User: The target is a bacterial methylated-DNA--protein-cysteine methyltransferase.

Target sequence: MNTQDKPSLAVSLSKEWPAAELVPVAELIMDSAVGRLWLAAGPHGLSHLSVLTGDDRERRIPLASANVAQKVRAEAILAQTKSQLLEYFAGARQVFELPLAPKGTSFQRTVWQALVGLSYGSFTSYGELAIKIDNPKAVRAVGTANGANPIAIIVPCHRVIGKDGKLTGYAWGLAMKQQLLDLEAGRPS

Starting binder: SEEDREAEELIEEVIEVSKGFLPARDVRELERRYKSGSLSLEEMLELLYRSLRSYVDGRYEFPGR

All structures and outcomes here are computed predictions, with no experimental test behind them.

What does V14→I do in the binder's first helix?

Advisor: Predicted affinity holds steady, so the starting binder remains the working design. V14 rests against the target's A69 and V72, while the longer isoleucine meets V72 and R73. The extra carbon seems to redistribute the packing without improving it.

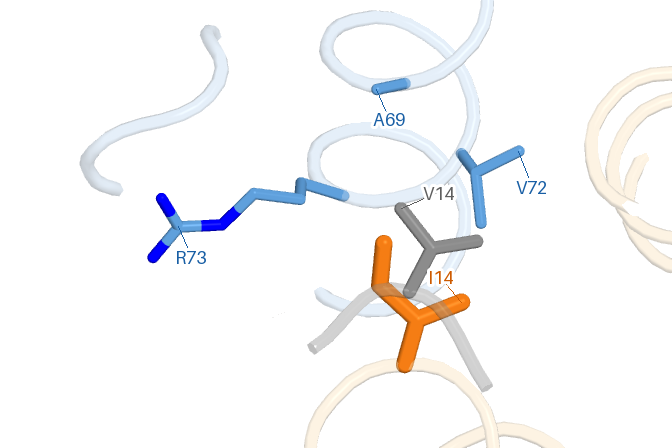
V14→I is shown with target A69, V72 and R73, with the old side chain gray, the new one orange and target residues blue. In every panel, a dashed line is a polar contact in that particular model; the text goes by what most predictions agree on, which may be fewer bonds.

User: And G64→R, in the loop at the binder's end?

Advisor: The modelled interaction is essentially unchanged, and G64 stays. Neither glycine nor arginine keeps any contact with the target, so the added charge appears to have no partner.

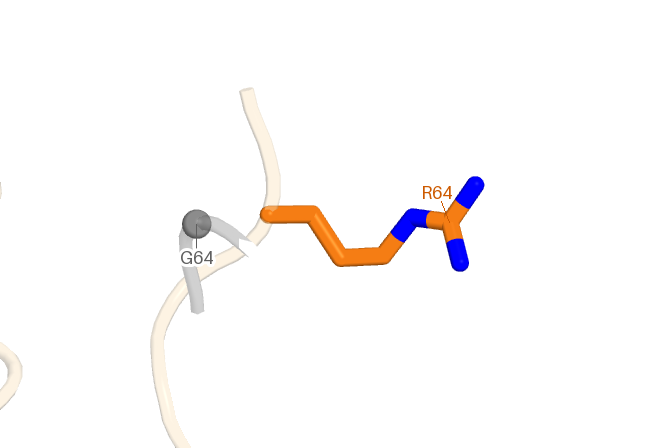
G64→R is shown with the old binder overlaid on the new pose and no target residue near enough to draw.

User: What about R53→N in the binder's third helix?

Advisor: Predicted affinity falls, so R53 is retained. Arginine lies against the target's E75 and forms a salt bridge with it. A short, neutral asparagine would give up that charge pairing, although this is an inference because the variant cannot be placed reliably on the target.

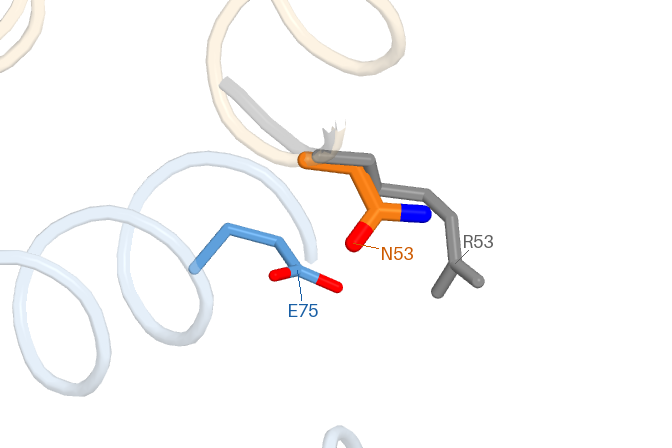
R53→N is shown beside target E75, with the variant overlaid on the earlier pose.

User: Suppose Y49→D and V56→E are made together in that helix?

Advisor: The modelled interaction gets weaker, and neither is kept. Y49 covers the target's V68, K71 and E75, while V56 touches L28 and A79 and hydrogen bonds to K82 through its backbone. The variant's position is uncertain. Lost packing and new negative charges near E75 are plausible causes, but the two effects cannot be separated.

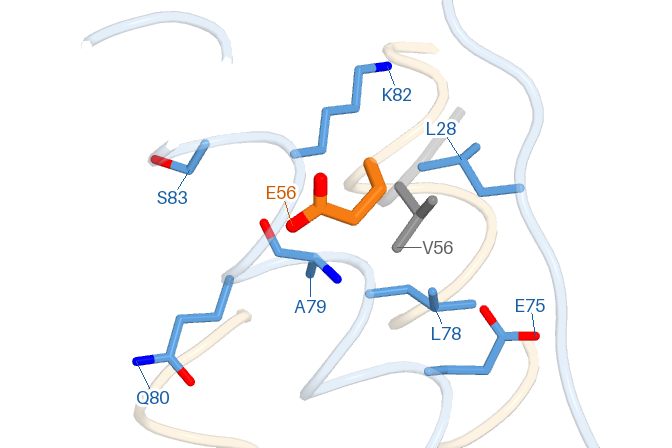
V56→E is overlaid on the earlier pose, near target residues including L28, E75, A79 and K82.

User: How does the binder fare with D4→E in helix 1 and L45→W in helix 3?

Advisor: Predicted affinity rises sharply, and this becomes the working design. L45 reaches only the target's V68, whereas the broad tryptophan ring spans V68, A69 and V72. The binder also shifts, bringing its L10, V14 and V17 against the target's R73, A76 and Q80, respectively. Position 4 has no lasting contact either way, so wider nonpolar packing is a plausible explanation, but this step isolates neither mutation.

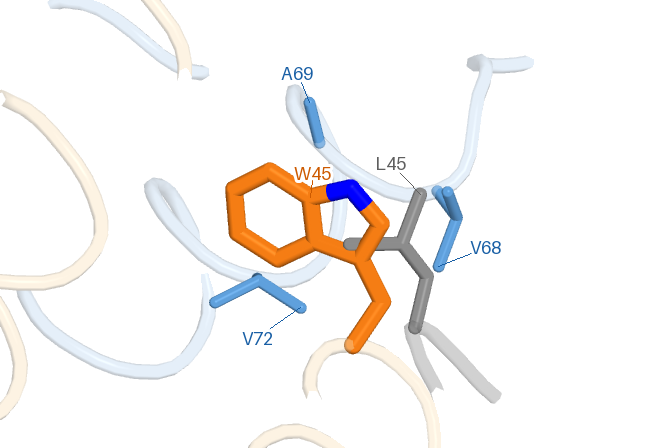
L45→W is shown with target V68, A69 and V72.

User: What happens with E13→K in helix 1 plus V56→W?

Advisor: The modelled interaction becomes much weaker, and both are discarded. In the working design, E13 forms a salt bridge with the target's R73, and V56 fits among L28, L78 and A79. No dependable arrangement emerges for the variant. Lysine might repel R73, tryptophan might be too bulky for its site, or both.

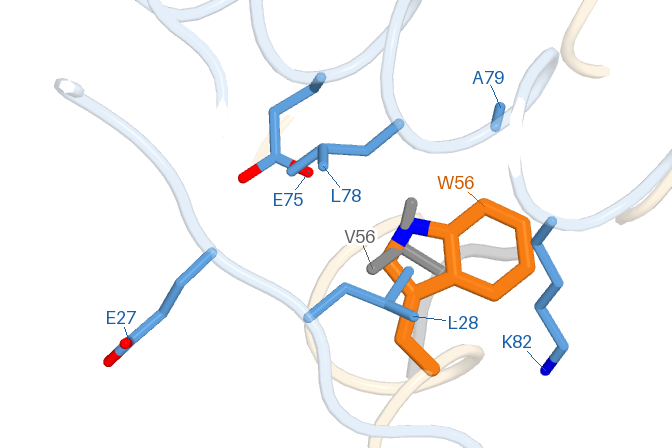
V56→W is shown among target E27, L28, E75, L78, A79 and K82.

User: And F21→V, in the loop after the binder's first helix?

Advisor: This lowers predicted affinity, so F21 stays. Its ring lies across the target's A79, Q80 and S83, while valine falls short of S83. The binder's V14 also trades V72 and A76 for R73, suggesting that a ring at 21 helps seat the neighboring helix.

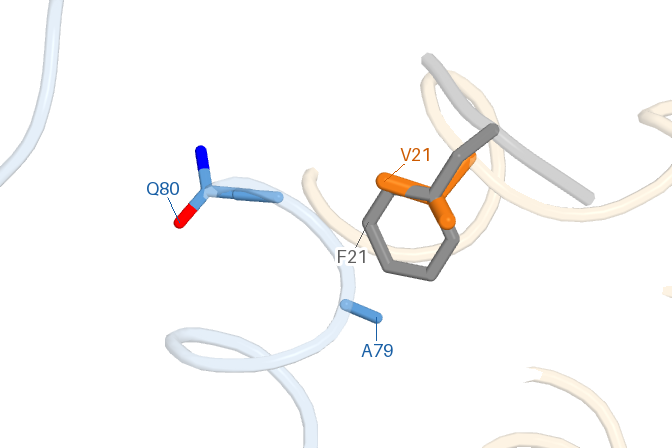
F21→V is shown with target A79 and Q80, with the old binder overlaid on the new pose.

User: What does pairing W45→V with V56→W do?

Advisor: Predicted affinity drops steeply, and the working design stands. Valine at 45 holds only the target's V68. Tryptophan at 56 leaves L28 and L78 to lie on E75, A76 and A79, and the backbone hydrogen bond to K82 disappears as the binder shifts. This suggests that the large ring fits poorly at 56, though the change at 45 may contribute.

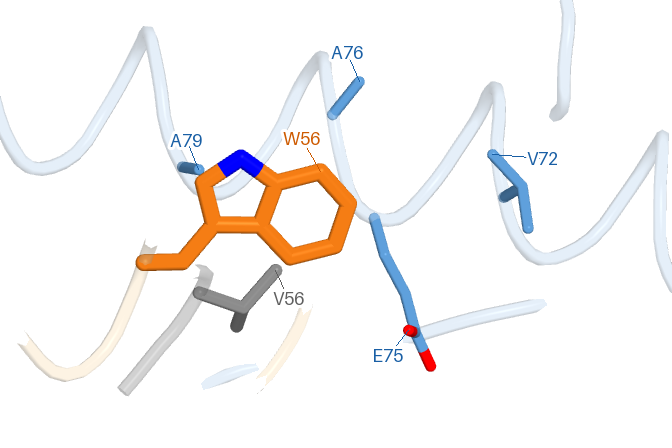
V56→W is shown with target V72, E75, A76 and A79, with the old binder overlaid on the new pose.

User: How about V56→N alone?

Advisor: The modelled interaction gets stronger, and N56 joins the working design. Asparagine preserves valine's packing against the target's L28, L78 and A79. In place of the backbone bond to K82, it hydrogen bonds to E75 and to the backbone of E75 and A79. A compact, neutral amide seems to suit a site that mixes nonpolar surface with polar groups. Elsewhere, the binder's G20 gains a backbone hydrogen bond to S83, and its L48 meets V72.

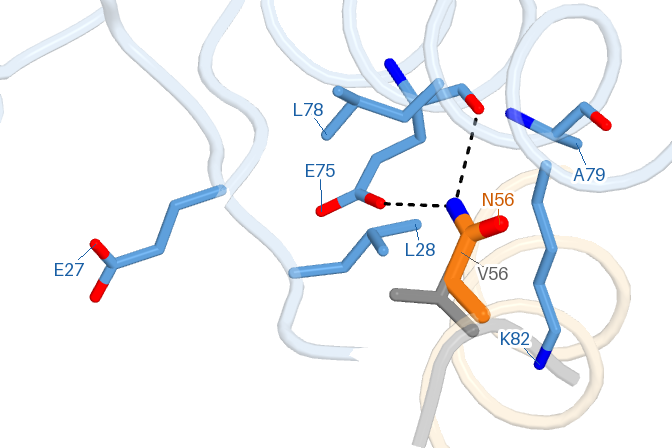
V56→N is shown among target E27, L28, E75, L78, A79 and K82.

User: What follows from F21→Y together with W45→V?

Advisor: There is little change in predicted affinity, and neither is adopted. Tyrosine covers the target's A79, Q80 and S83 just as phenylalanine does, while valine at 45 gives up A69 and V72. Either tryptophan is dispensable in this setting or tyrosine offsets its loss, which cautions against crediting the earlier large gain to W45 alone.

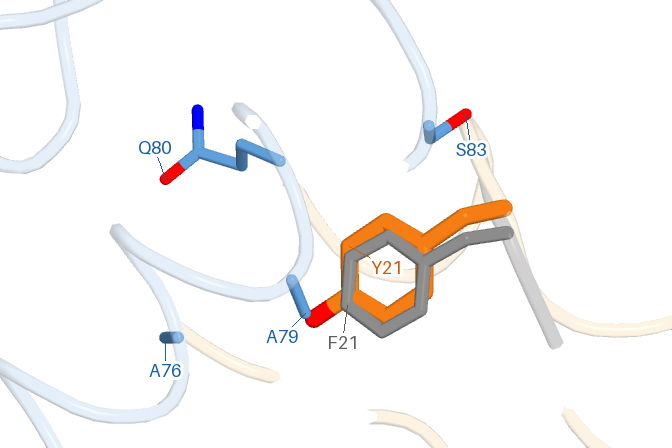
F21→Y is shown with target A76, A79, Q80 and S83.

User: And E9→D in the binder's first helix?

Advisor: The modelled interaction is about as strong as before, so E9 remains. Glutamate only grazes the target's M1, and the shorter aspartate makes no persistent contact. There seems to be little to lose at this edge.

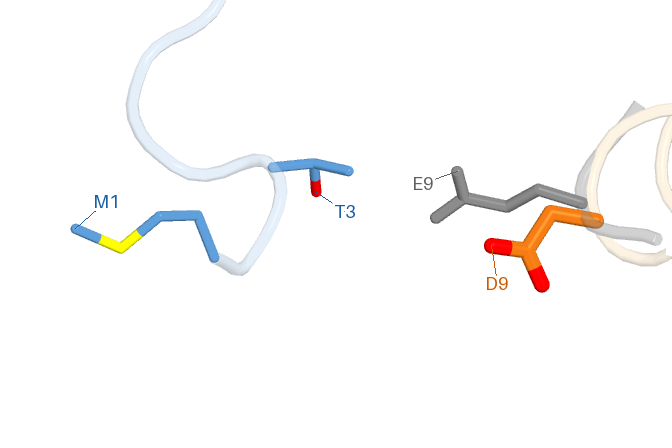
E9→D is shown with target M1 and T3.

User: What about its neighbor, L10→V?

Advisor: A large fall in predicted affinity follows, and L10 is kept. Both side chains touch the target's R73, so the local contact does not explain it. However, the binder's V14 loses V72 and A76, and its G20 loses the bond to S83. Leucine's length may hold the first helix where those contacts can form.

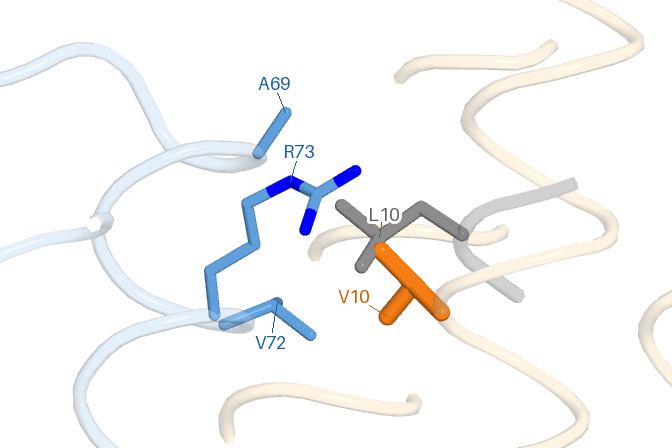
L10→V is shown with target A69, V72 and R73.

User: How do E6→K in helix 1 and L52→I in helix 3 turn out?

Advisor: Predicted affinity stays roughly level, and neither is carried forward. E6 merely brushes the target's N2 and T3, and lysine finds no stable partner. Isoleucine at 52 sits against E75 and A76 as leucine does. Some packing elsewhere is lost, including that of the binder's V14 on A76, so not every lost contact carries a visible cost.

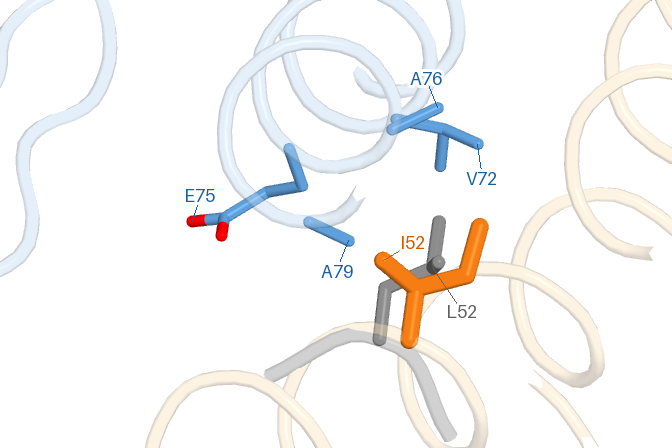
L52→I is shown with target V72, E75, A76 and A79.

User: What if F21→V is combined with N56→K?

Advisor: The modelled interaction weakens greatly, so F21 and N56 stay. Lysine makes a salt bridge with the target's E75 and a hydrogen bond to the E27 backbone, but loses asparagine's packing on L78 and A79 and its bonds to the helix backbone. Valine at 21 again misses S83. Since F21→V is unfavorable alone in an earlier design, lysine's share is unclear, but its salt bridge does not rescue the pair.

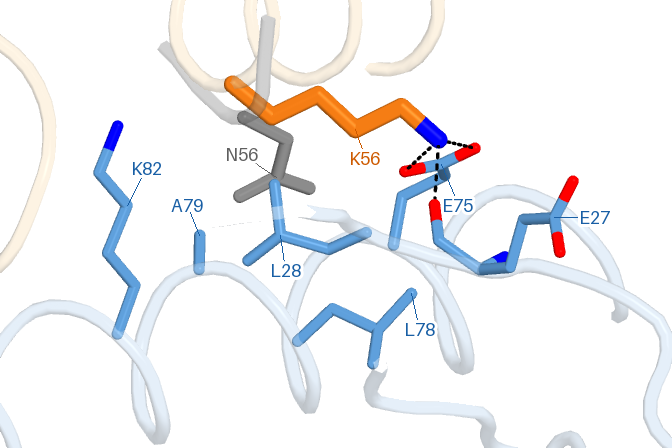
N56→K is shown among target E27, L28, E75, L78, A79 and K82.

User: And R53→K with Y55→E, both in the binder's third helix?

Advisor: Predicted affinity falls a long way, and both are dropped. Lysine still touches the target's E75 but lacks arginine's salt bridge and its hydrogen bond to the E27 backbone. Y55 packs against A79 and K82 and bonds to K82 through its backbone, whereas glutamate hardly reaches K82. Either loss could matter, and keeping the positive charge at 53 does not preserve its contacts here.

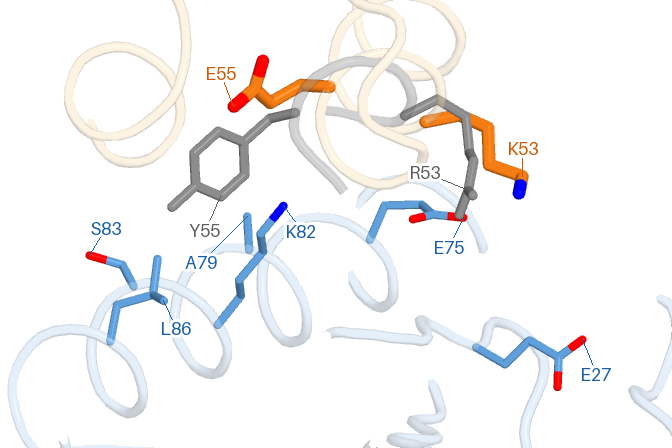
Y55→E and R53→K are shown with target E27, E75, A79, K82, S83 and L86.

User: Which design comes out best, and what does this target want from a binder?

Advisor: The best carries D4→E, L45→W and V56→N, and its modelled interaction is much stronger than the starting binder's.

Final binder: SEEEREAEELIEEVIEVSKGFLPARDVRELERRYKSGSLSLEEMWELLYRSLRSYNDGRYEFPGR

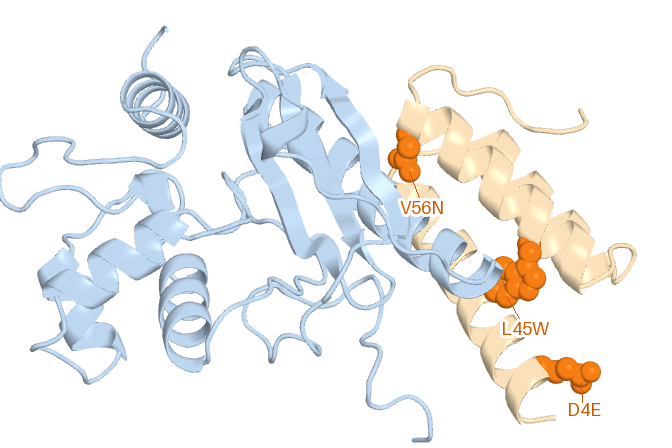
The final complex shows the target in pale blue and the binder in pale orange, with side chains that differ from the start as orange spheres.

The predictions favor a binder that covers the target helix from V68 to S83 with nonpolar and aromatic side chains. On the binder, that means leucine at 10, valine or isoleucine at 14, and an aromatic ring at 21. Leucine or isoleucine appears to serve at 52, with Y49 and Y55 extending the packing on either side. Tryptophan at 45 covers V68, A69 and V72, although valine is tolerated alongside Y21.

Around the target's E75, the predictions favor arginine at binder position 53 for its salt bridge, and a compact asparagine at 56 that both packs and hydrogen bonds. They disfavor shortening 10, 21 or 53. Acidic residues at 49, 55 or 56, lysine at 13, 53 or 56, and tryptophan at 56 also look unfavorable, though that evidence comes only from paired mutations. The changes tried at the peripheral positions 6, 9 and 64 offer no evident gain.